Scientist: Which surface does the binder cover on this target, a winged helix DNA-binding domain-containing protein from Chloroflexota?

The target sequence is MDEVAALAGLDRLIHCPGRLAILAGCESADFTYLLQATQQNRGRVSKNLTALEGGGYVEITKRFRGRVPNTNVKLTPNGRRAFRRYRRQYRKLMDRLDREDSRS

The starting minibinder is SKEERKRIIAEYKAAMERLKKRFKELKRKLRETKDPKERERLLKEEADVLAEAMKLERDVAKKLGIPPEYGYILTFFDDDD

Modelled complex:
């Protein structure tokens, strides 16, 4: 299940479907955008954002757009670097698995 | 059947390439657009493209009997490197 990803050194905070979906949709986005993009319910998105914030990968800012509350989410520099590294490592893993698969 | 799986994968790849092209076009427009109302419209459209791509990943995974993986969507961001 996750054994191959763990052996490849993939970032376990990112290597999660819910958090991966958020990172794929988020460079600088509000909560509504993330709900729409990820198709996850509010609780799941909120829980995953808390996990990413705890790892230092996103910054959550609560503000008002006019008088309406708005939650904005932005990748931190560390989060952007971690996501880029994850994408490179993921690509290398897939290339290695493809090479082993075609060896027959 | 083997032919059915081949057809499903081909349709999936074609659909994802269309979504990828649209996603990149929206990103380009967002870089060029300063009007707040137009930016909001483009962001909603971008979120819809991502939602469709993620739904397609889940749908094809269900049809093929495998866990969904979002690796194809990661290629939407190759130009950001």
């Amino acid at each position: 299940m996750d054994e191959v990803a763990a052996l490849a050194g993939l970032d376990r905070l990112i290597h999660c479907p819910g958090r991966l979906a958020i990172l794929a949709g988020c460079e600088s986005a509000d909560f509504t955008y993330l709900l729409q993009a990820t198709q996850q319910n509010r609780g799941r998105v909120s829980k995953n954002l808390t996990a990413l914030e705890g790892g230092g990968y996103v910054e959550i800012t609560k503000r008002f757009r006019g008088r309406v509350p708005n939650t904005n989410v932005k990748l931190t520099p560390n989060g952007r670097r971690a996501f880029r590294r994850y994408r490179r490592q993921y690509r290398k893993l897939m290339d290695r698995l493809d090479r082993e698969d075609s060896r027959s | 059947s083997k032919e059915e799986r081949k057809r499903i994968i081909a349709e999936y790849k074609a659909a994802m390439e269309r979504l990828k092209k649209r996603f990149k076009e929206l990103k380009r427009k967002l870089r060029e657009t300063k009007d707040p109302k137009e930016r909001e419209r483009l962001l909603k459209e971008e979120a819809d493209v991502l939602a469709e791509a993620m739904k397609l990943e889940r749908d094809v995974a269900k049809k093929l009997g495998i866990p969904p993986e979002y690796g194809y969507i990661l290629t939407f961001f190759d130009d950001d490197d």

Colleague: A mostly helical face, where the binder's second helix meets target Ala21, Tyr33, Gln36 and Ala37, and its third meets Leu20, Phe83, Arg87 and Tyr90. All structures and outcomes here are computed predictions, not measurements.

Scientist: The first candidate puts lysine in place of binder Arg22, lysine in place of Ala51 and tyrosine in place of Met54. Arg22 has no steady contact, Ala51 touches target Ala37 and Gln39, and Met54 touches Ala21.

Colleague: Predicted binding is far weaker, with no reliable pose. Crowding near the target's alanines is plausible, but no single mutation can be blamed.

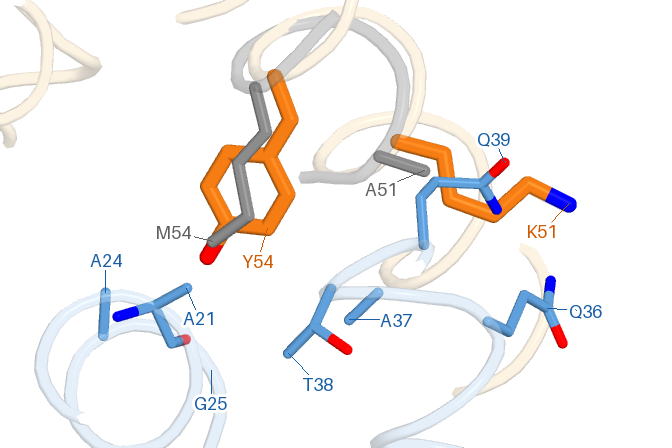
Lysine in place of Ala51 and tyrosine in place of Met54, overlaid on the earlier pose near target Ala21 and Ala37, with old side chains gray, new ones orange and target residues blue. Each close-up shows one of several predicted models, with close polar atoms joined by dashes; a bond that most other predictions lack is treated as absent in the text.

Scientist: What about glutamate in place of Asp48, which hydrogen-bonds to target Gln36, and tyrosine in place of Gly71, which grazes Tyr90?

Colleague: The pair is predicted to be neutral. Tyr71 packs against target Tyr90, perhaps offsetting lost hydrogen bonds from binder positions 44, 48 and 69.

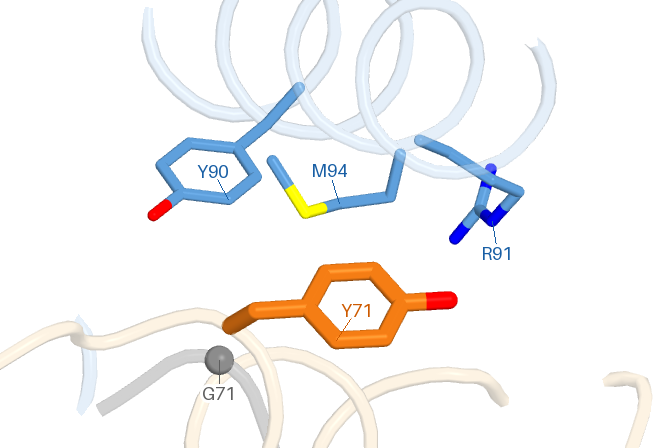
Tyrosine in place of Gly71, near target Tyr90, Arg91 and Met94.

Scientist: Glutamine in place of Glu46, which packs against and hydrogen-bonds to target Tyr33?

Colleague: That is disfavored by the calculation, and the pose becomes uncertain. A charged carboxylate may accept the tyrosine's hydrogen bond better than an amide.

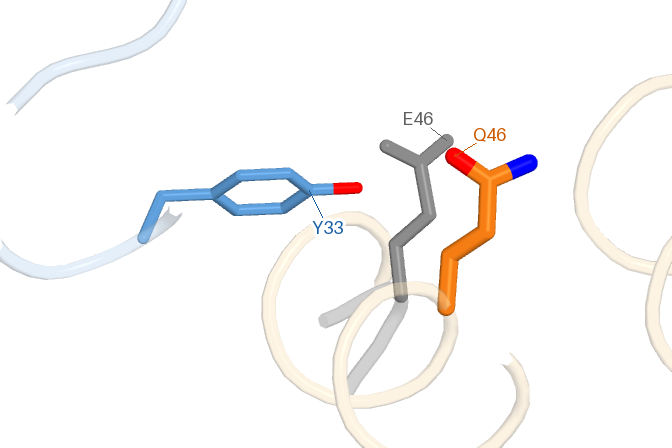
Glutamine in place of Glu46, beside target Tyr33.

Scientist: Tryptophan in place of Leu50, which rests on target Ala37?

Colleague: It is expected to be a weaker binder, with no dependable placement. The indole may be too bulky there.

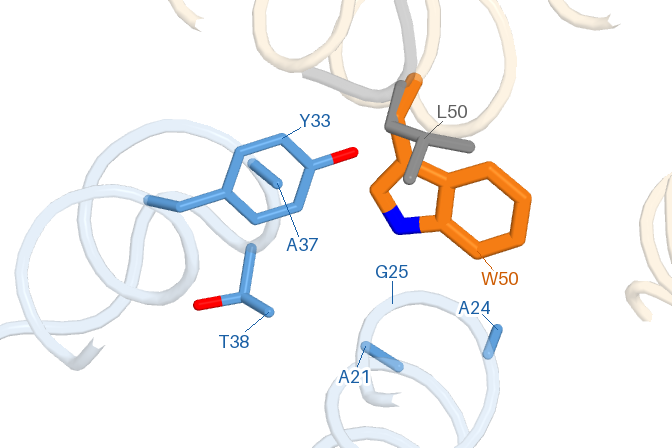
Tryptophan in place of Leu50, near target Ala24, Tyr33 and Ala37.

Scientist: Take isoleucine in place of Tyr70, which touches target Pro17 and Leu20, and leucine in place of Asp81, which forms a salt bridge with Arg87.

Colleague: Predicted binding is about the same. Ile70 retains only target Leu20, while Leu81 lies against Arg84, Arg88 and Arg91. That packing may compensate for the losses.

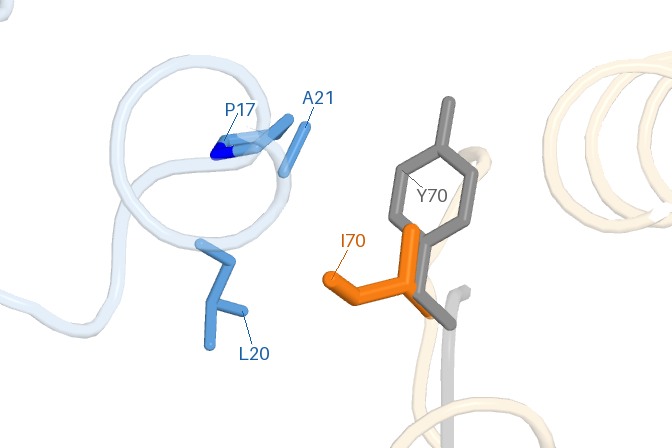
Isoleucine in place of Tyr70, near target Pro17 and Leu20.

Scientist: And isoleucine in place of Glu46 with asparagine in place of Asp48? Those acids hydrogen-bond to target Tyr33 and Gln36, respectively.

Colleague: This candidate is inferior by the score and lacks a trustworthy pose. Losing the carboxylate at 46 could again matter, though Asn48 may contribute.

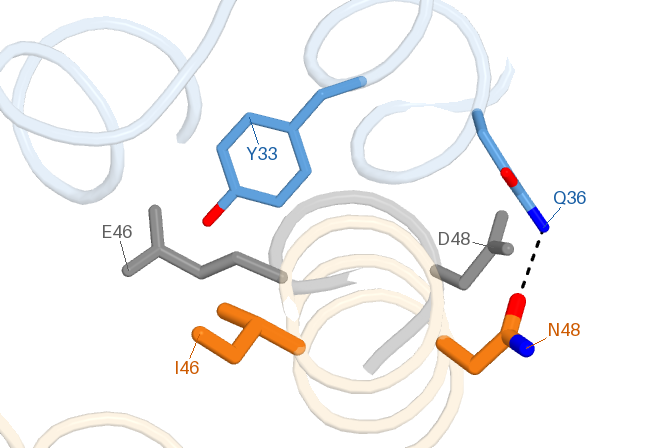
Isoleucine in place of Glu46 and asparagine in place of Asp48, near target Tyr33 and Gln36.

Scientist: How about leucine in place of Ala51, whose backbone hydrogen-bonds to target Ala37, and aspartate in place of Glu69, which hydrogen-bonds to Tyr90?

Colleague: They are predicted to be strongly deleterious, leaving the pose unresolved. Leucine may crowd the close backbone approach, or the shorter acid may miss its partner.

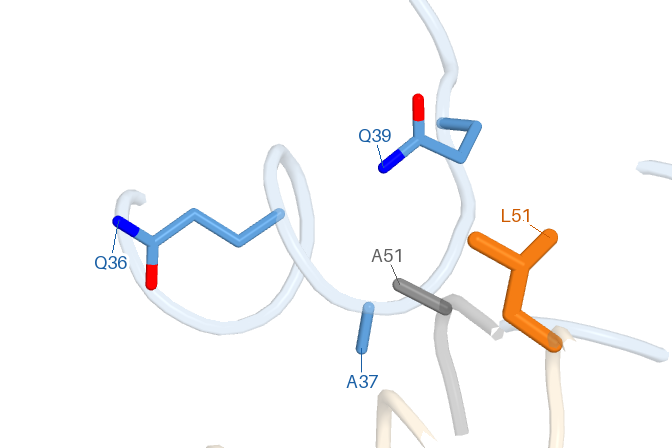
Leucine in place of Ala51, near target Gln36, Ala37 and Gln39.

Scientist: Alanine in place of Gly71, which only brushes target Tyr90?

Colleague: Predicted binding is weaker, and placement is doubtful. The contacts don't explain it, since the much larger tyrosine is tolerated alongside Glu48.

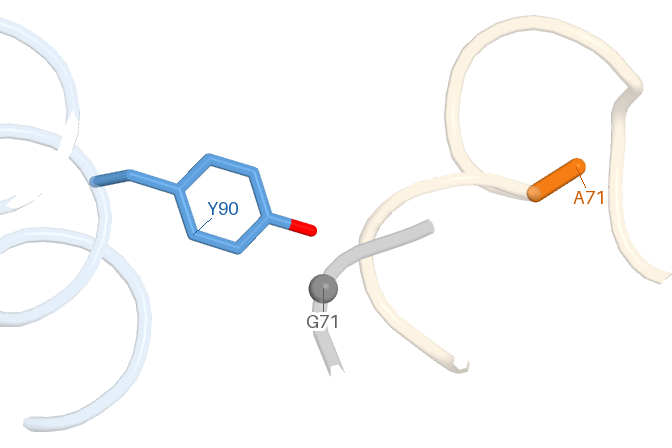
Alanine in place of Gly71, overlaid on the earlier pose near target Tyr90.

Scientist: Consider leucine in place of Ala47, glutamate in place of Asp48 and arginine in place of Ala51. The originals together contact target Tyr33, Gln36, Ala37 and Gln39.

Colleague: That is expected to be a much weaker binder, with no credible pose. Glu48 is tolerated in another candidate, so I suspect the bulk replacing the alanines.

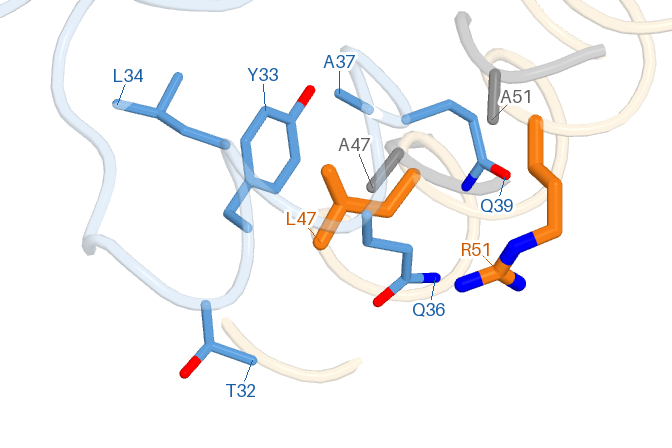
Leucine in place of Ala47 and arginine in place of Ala51, overlaid on the earlier pose near target Tyr33, Gln36 and Ala37.

Scientist: Serine in place of Ala51, against target Ala37 and Gln39, with histidine in place of Glu69, the partner of Tyr90?

Colleague: Predicted binding is stronger, and this becomes the baseline. Ser51 keeps only its packing on target Ala37, His69 both hydrogen-bonds to and packs on Tyr90, and binder Leu50 reaches Tyr33. Serine probably fits by staying small while the ring adds contact, but their shares are unknown.

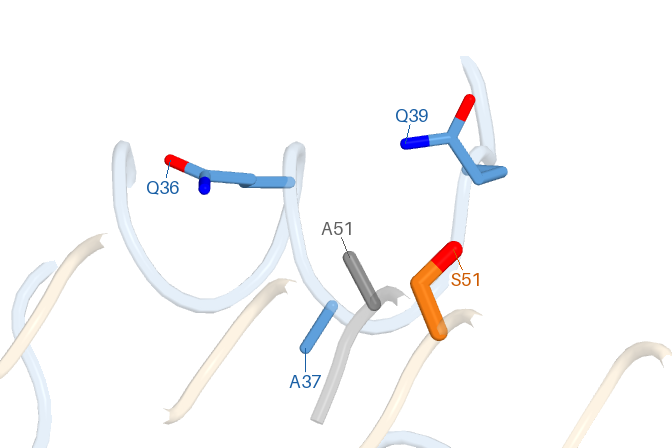
Serine in place of Ala51, near target Gln36, Ala37 and Gln39.

Scientist: Now arginine in place of Lys27, phenylalanine in place of Met54 and glutamate in place of Arg58? Only Met54 has a steady contact, with target Ala21.

Colleague: The calculation disfavors this set. Phe54 stays on target Ala21, Arg27 and Glu58 find no lasting partner, and binder His69 gains Met94. These contacts leave the decline unexplained.

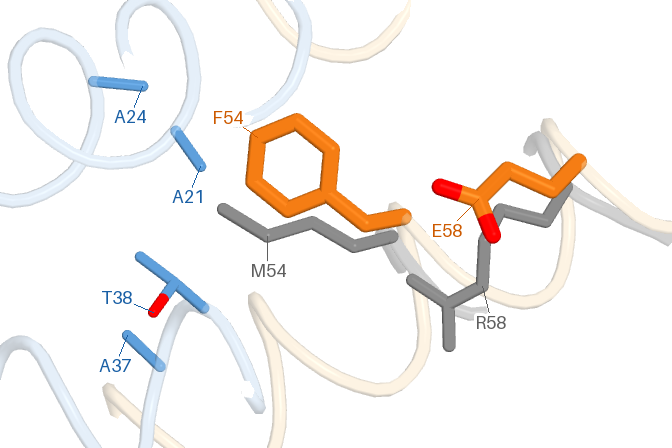
Phenylalanine in place of Met54 and glutamate in place of Arg58, near target Ala21 and Ala37.

Scientist: Suppose arginine in place of Lys27 and phenylalanine in place of Met54 come with aspartate in place of Glu46, which contacts target Tyr33.

Colleague: That is superior by the score, and all three enter the baseline. Arg27 and Asp46 hydrogen-bond to target Tyr33, and Phe54 covers Ala21 and Ala24. Binder Phe77 gains Phe83 and Arg87, though Leu50 leaves Tyr33. The shorter acid may seat the helix better, or keeping Arg58 may matter.

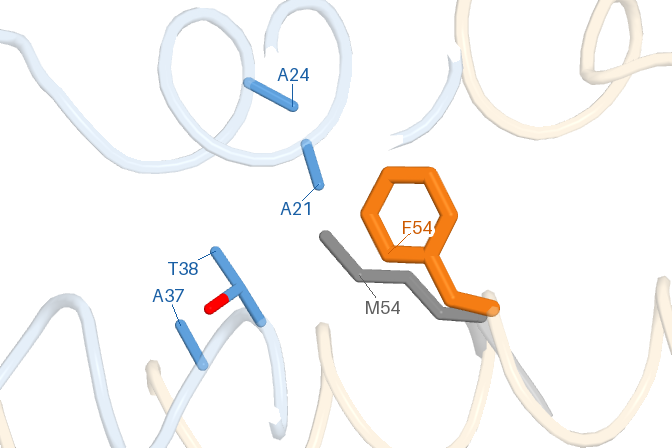
Phenylalanine in place of Met54, near target Ala21 and Ala24.

Scientist: Asparagine in place of Lys44, whose backbone hydrogen-bonds to target Gln36?

Colleague: Predicted binding hardly changes. Asn44 keeps that bond and adds another to Gln36, perhaps worth little in competition with water.

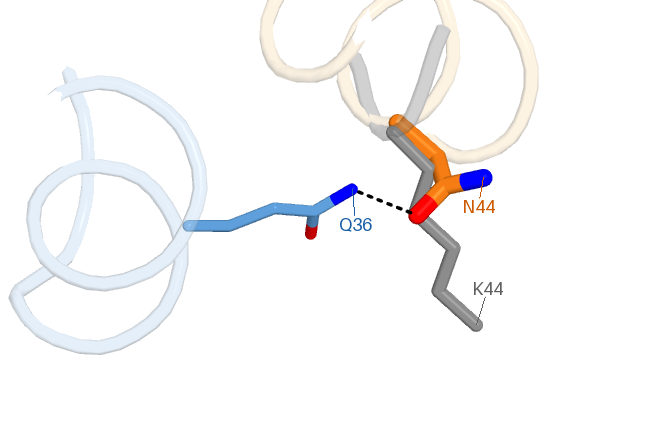
Asparagine in place of Lys44, beside target Gln36.

Scientist: What of leucine in place of Asp48, bonded to target Gln36, and histidine in place of Phe77, packed on Ala24, Phe83 and Arg87?

Colleague: The combination is heavily disfavored by the calculation. Binder positions 44 and 48 lose their bonds to Gln36, while His77 keeps the same neighbors. An earlier neutral candidate also loses those bonds, so I suspect the polar ring suits this greasy patch poorly.

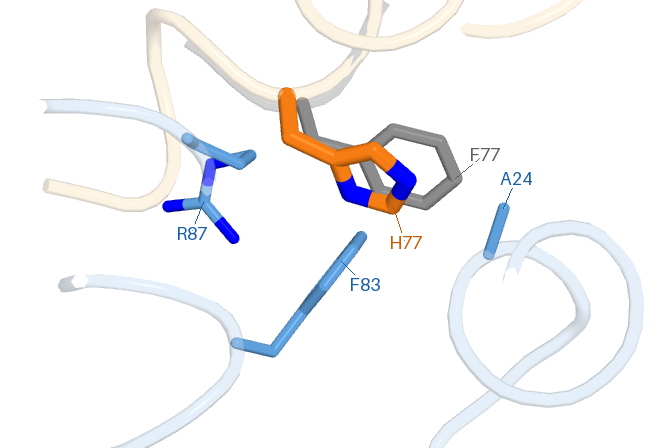
Histidine in place of Phe77, near target Ala24, Phe83 and Arg87.

Scientist: Leucine in place of Pro67, a loop residue without a steady target contact?

Colleague: It is predicted to be neutral, probably because leucine finds no partner either.

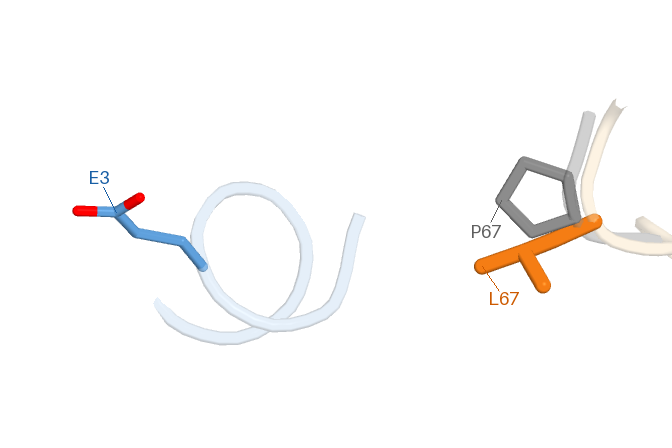
Leucine in place of Pro67, with target Glu3.

Scientist: Threonine in place of Ile66, which also has no steady contact?

Colleague: This mutation is predicted to be beneficial and joins the baseline. Thr66 hydrogen-bonds to target Arg103, which also packs on binder Tyr12 and forms a salt bridge with Glu57. Binder Phe54 trades Ala24 for Leu20. The hydroxyl seems to help anchor the target's tail.

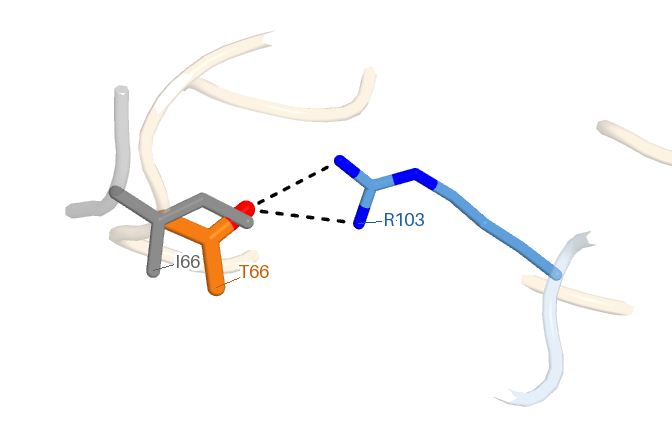
Threonine in place of Ile66, beside target Arg103.

Scientist: And leucine in place of Ala47 with methionine in place of Tyr70? Ala47 sits against target Tyr33, Gln36 and Ala37, while Tyr70 touches Pro17 and Leu20 and makes a backbone hydrogen bond with Tyr90.

Colleague: Predicted binding is much weaker, and no convincing pose emerges. Since isoleucine is tolerated at 70 in another pair, crowding at 47 seems the likelier cause.

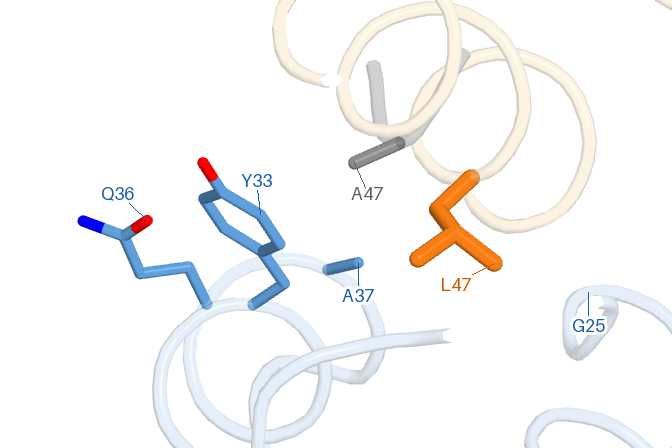
Leucine in place of Ala47, near target Tyr33, Gln36 and Ala37.

Scientist: Which design is best overall?

Colleague: The baseline carrying Arg27, Asp46, Ser51, Phe54, Thr66 and His69. It is expected to be a far stronger binder than the start, with a confidently modelled interface. In that model, Arg27 bonds to the backbone of target Ala24, and His69 packs on Met94.

Its sequence is SKEERKRIIAEYKAAMERLKKRFKELRRKLRETKDPKERERLLKEDADVLSEAFKLERDVAKKLGTPPHYGYILTFFDDDD

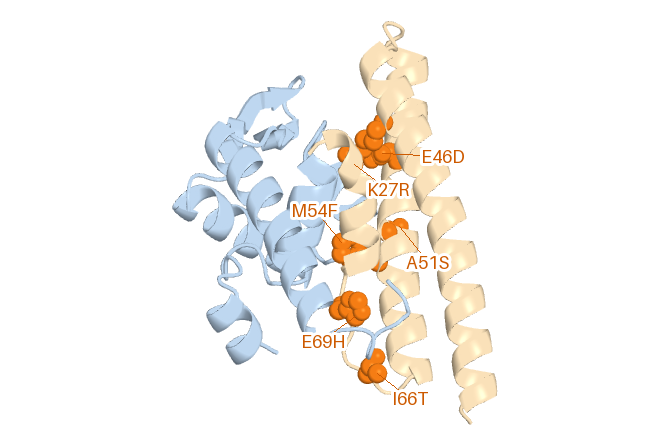
The final complex, with the target pale blue, the binder pale orange and side chains that differ from the start as orange spheres.

Scientist: So what does this target want from a binder?

Colleague: The predictions favor an acid at binder position 46 for target Tyr33, and small residues at 47 and 51 against Ala37. They favor hydrophobic side chains at 50, 54, 70, 74 and 77, covering the surface around target Leu20, Ala21, Ala24 and Phe83. They also favor threonine at 66, which joins binder Glu57 and Tyr12 around target Arg103.

They disfavor glutamine at 46, tryptophan at 50 and alanine at 71. Bulk at 47 or 51 and histidine at 77 also look worth avoiding, though those appear only alongside other mutations.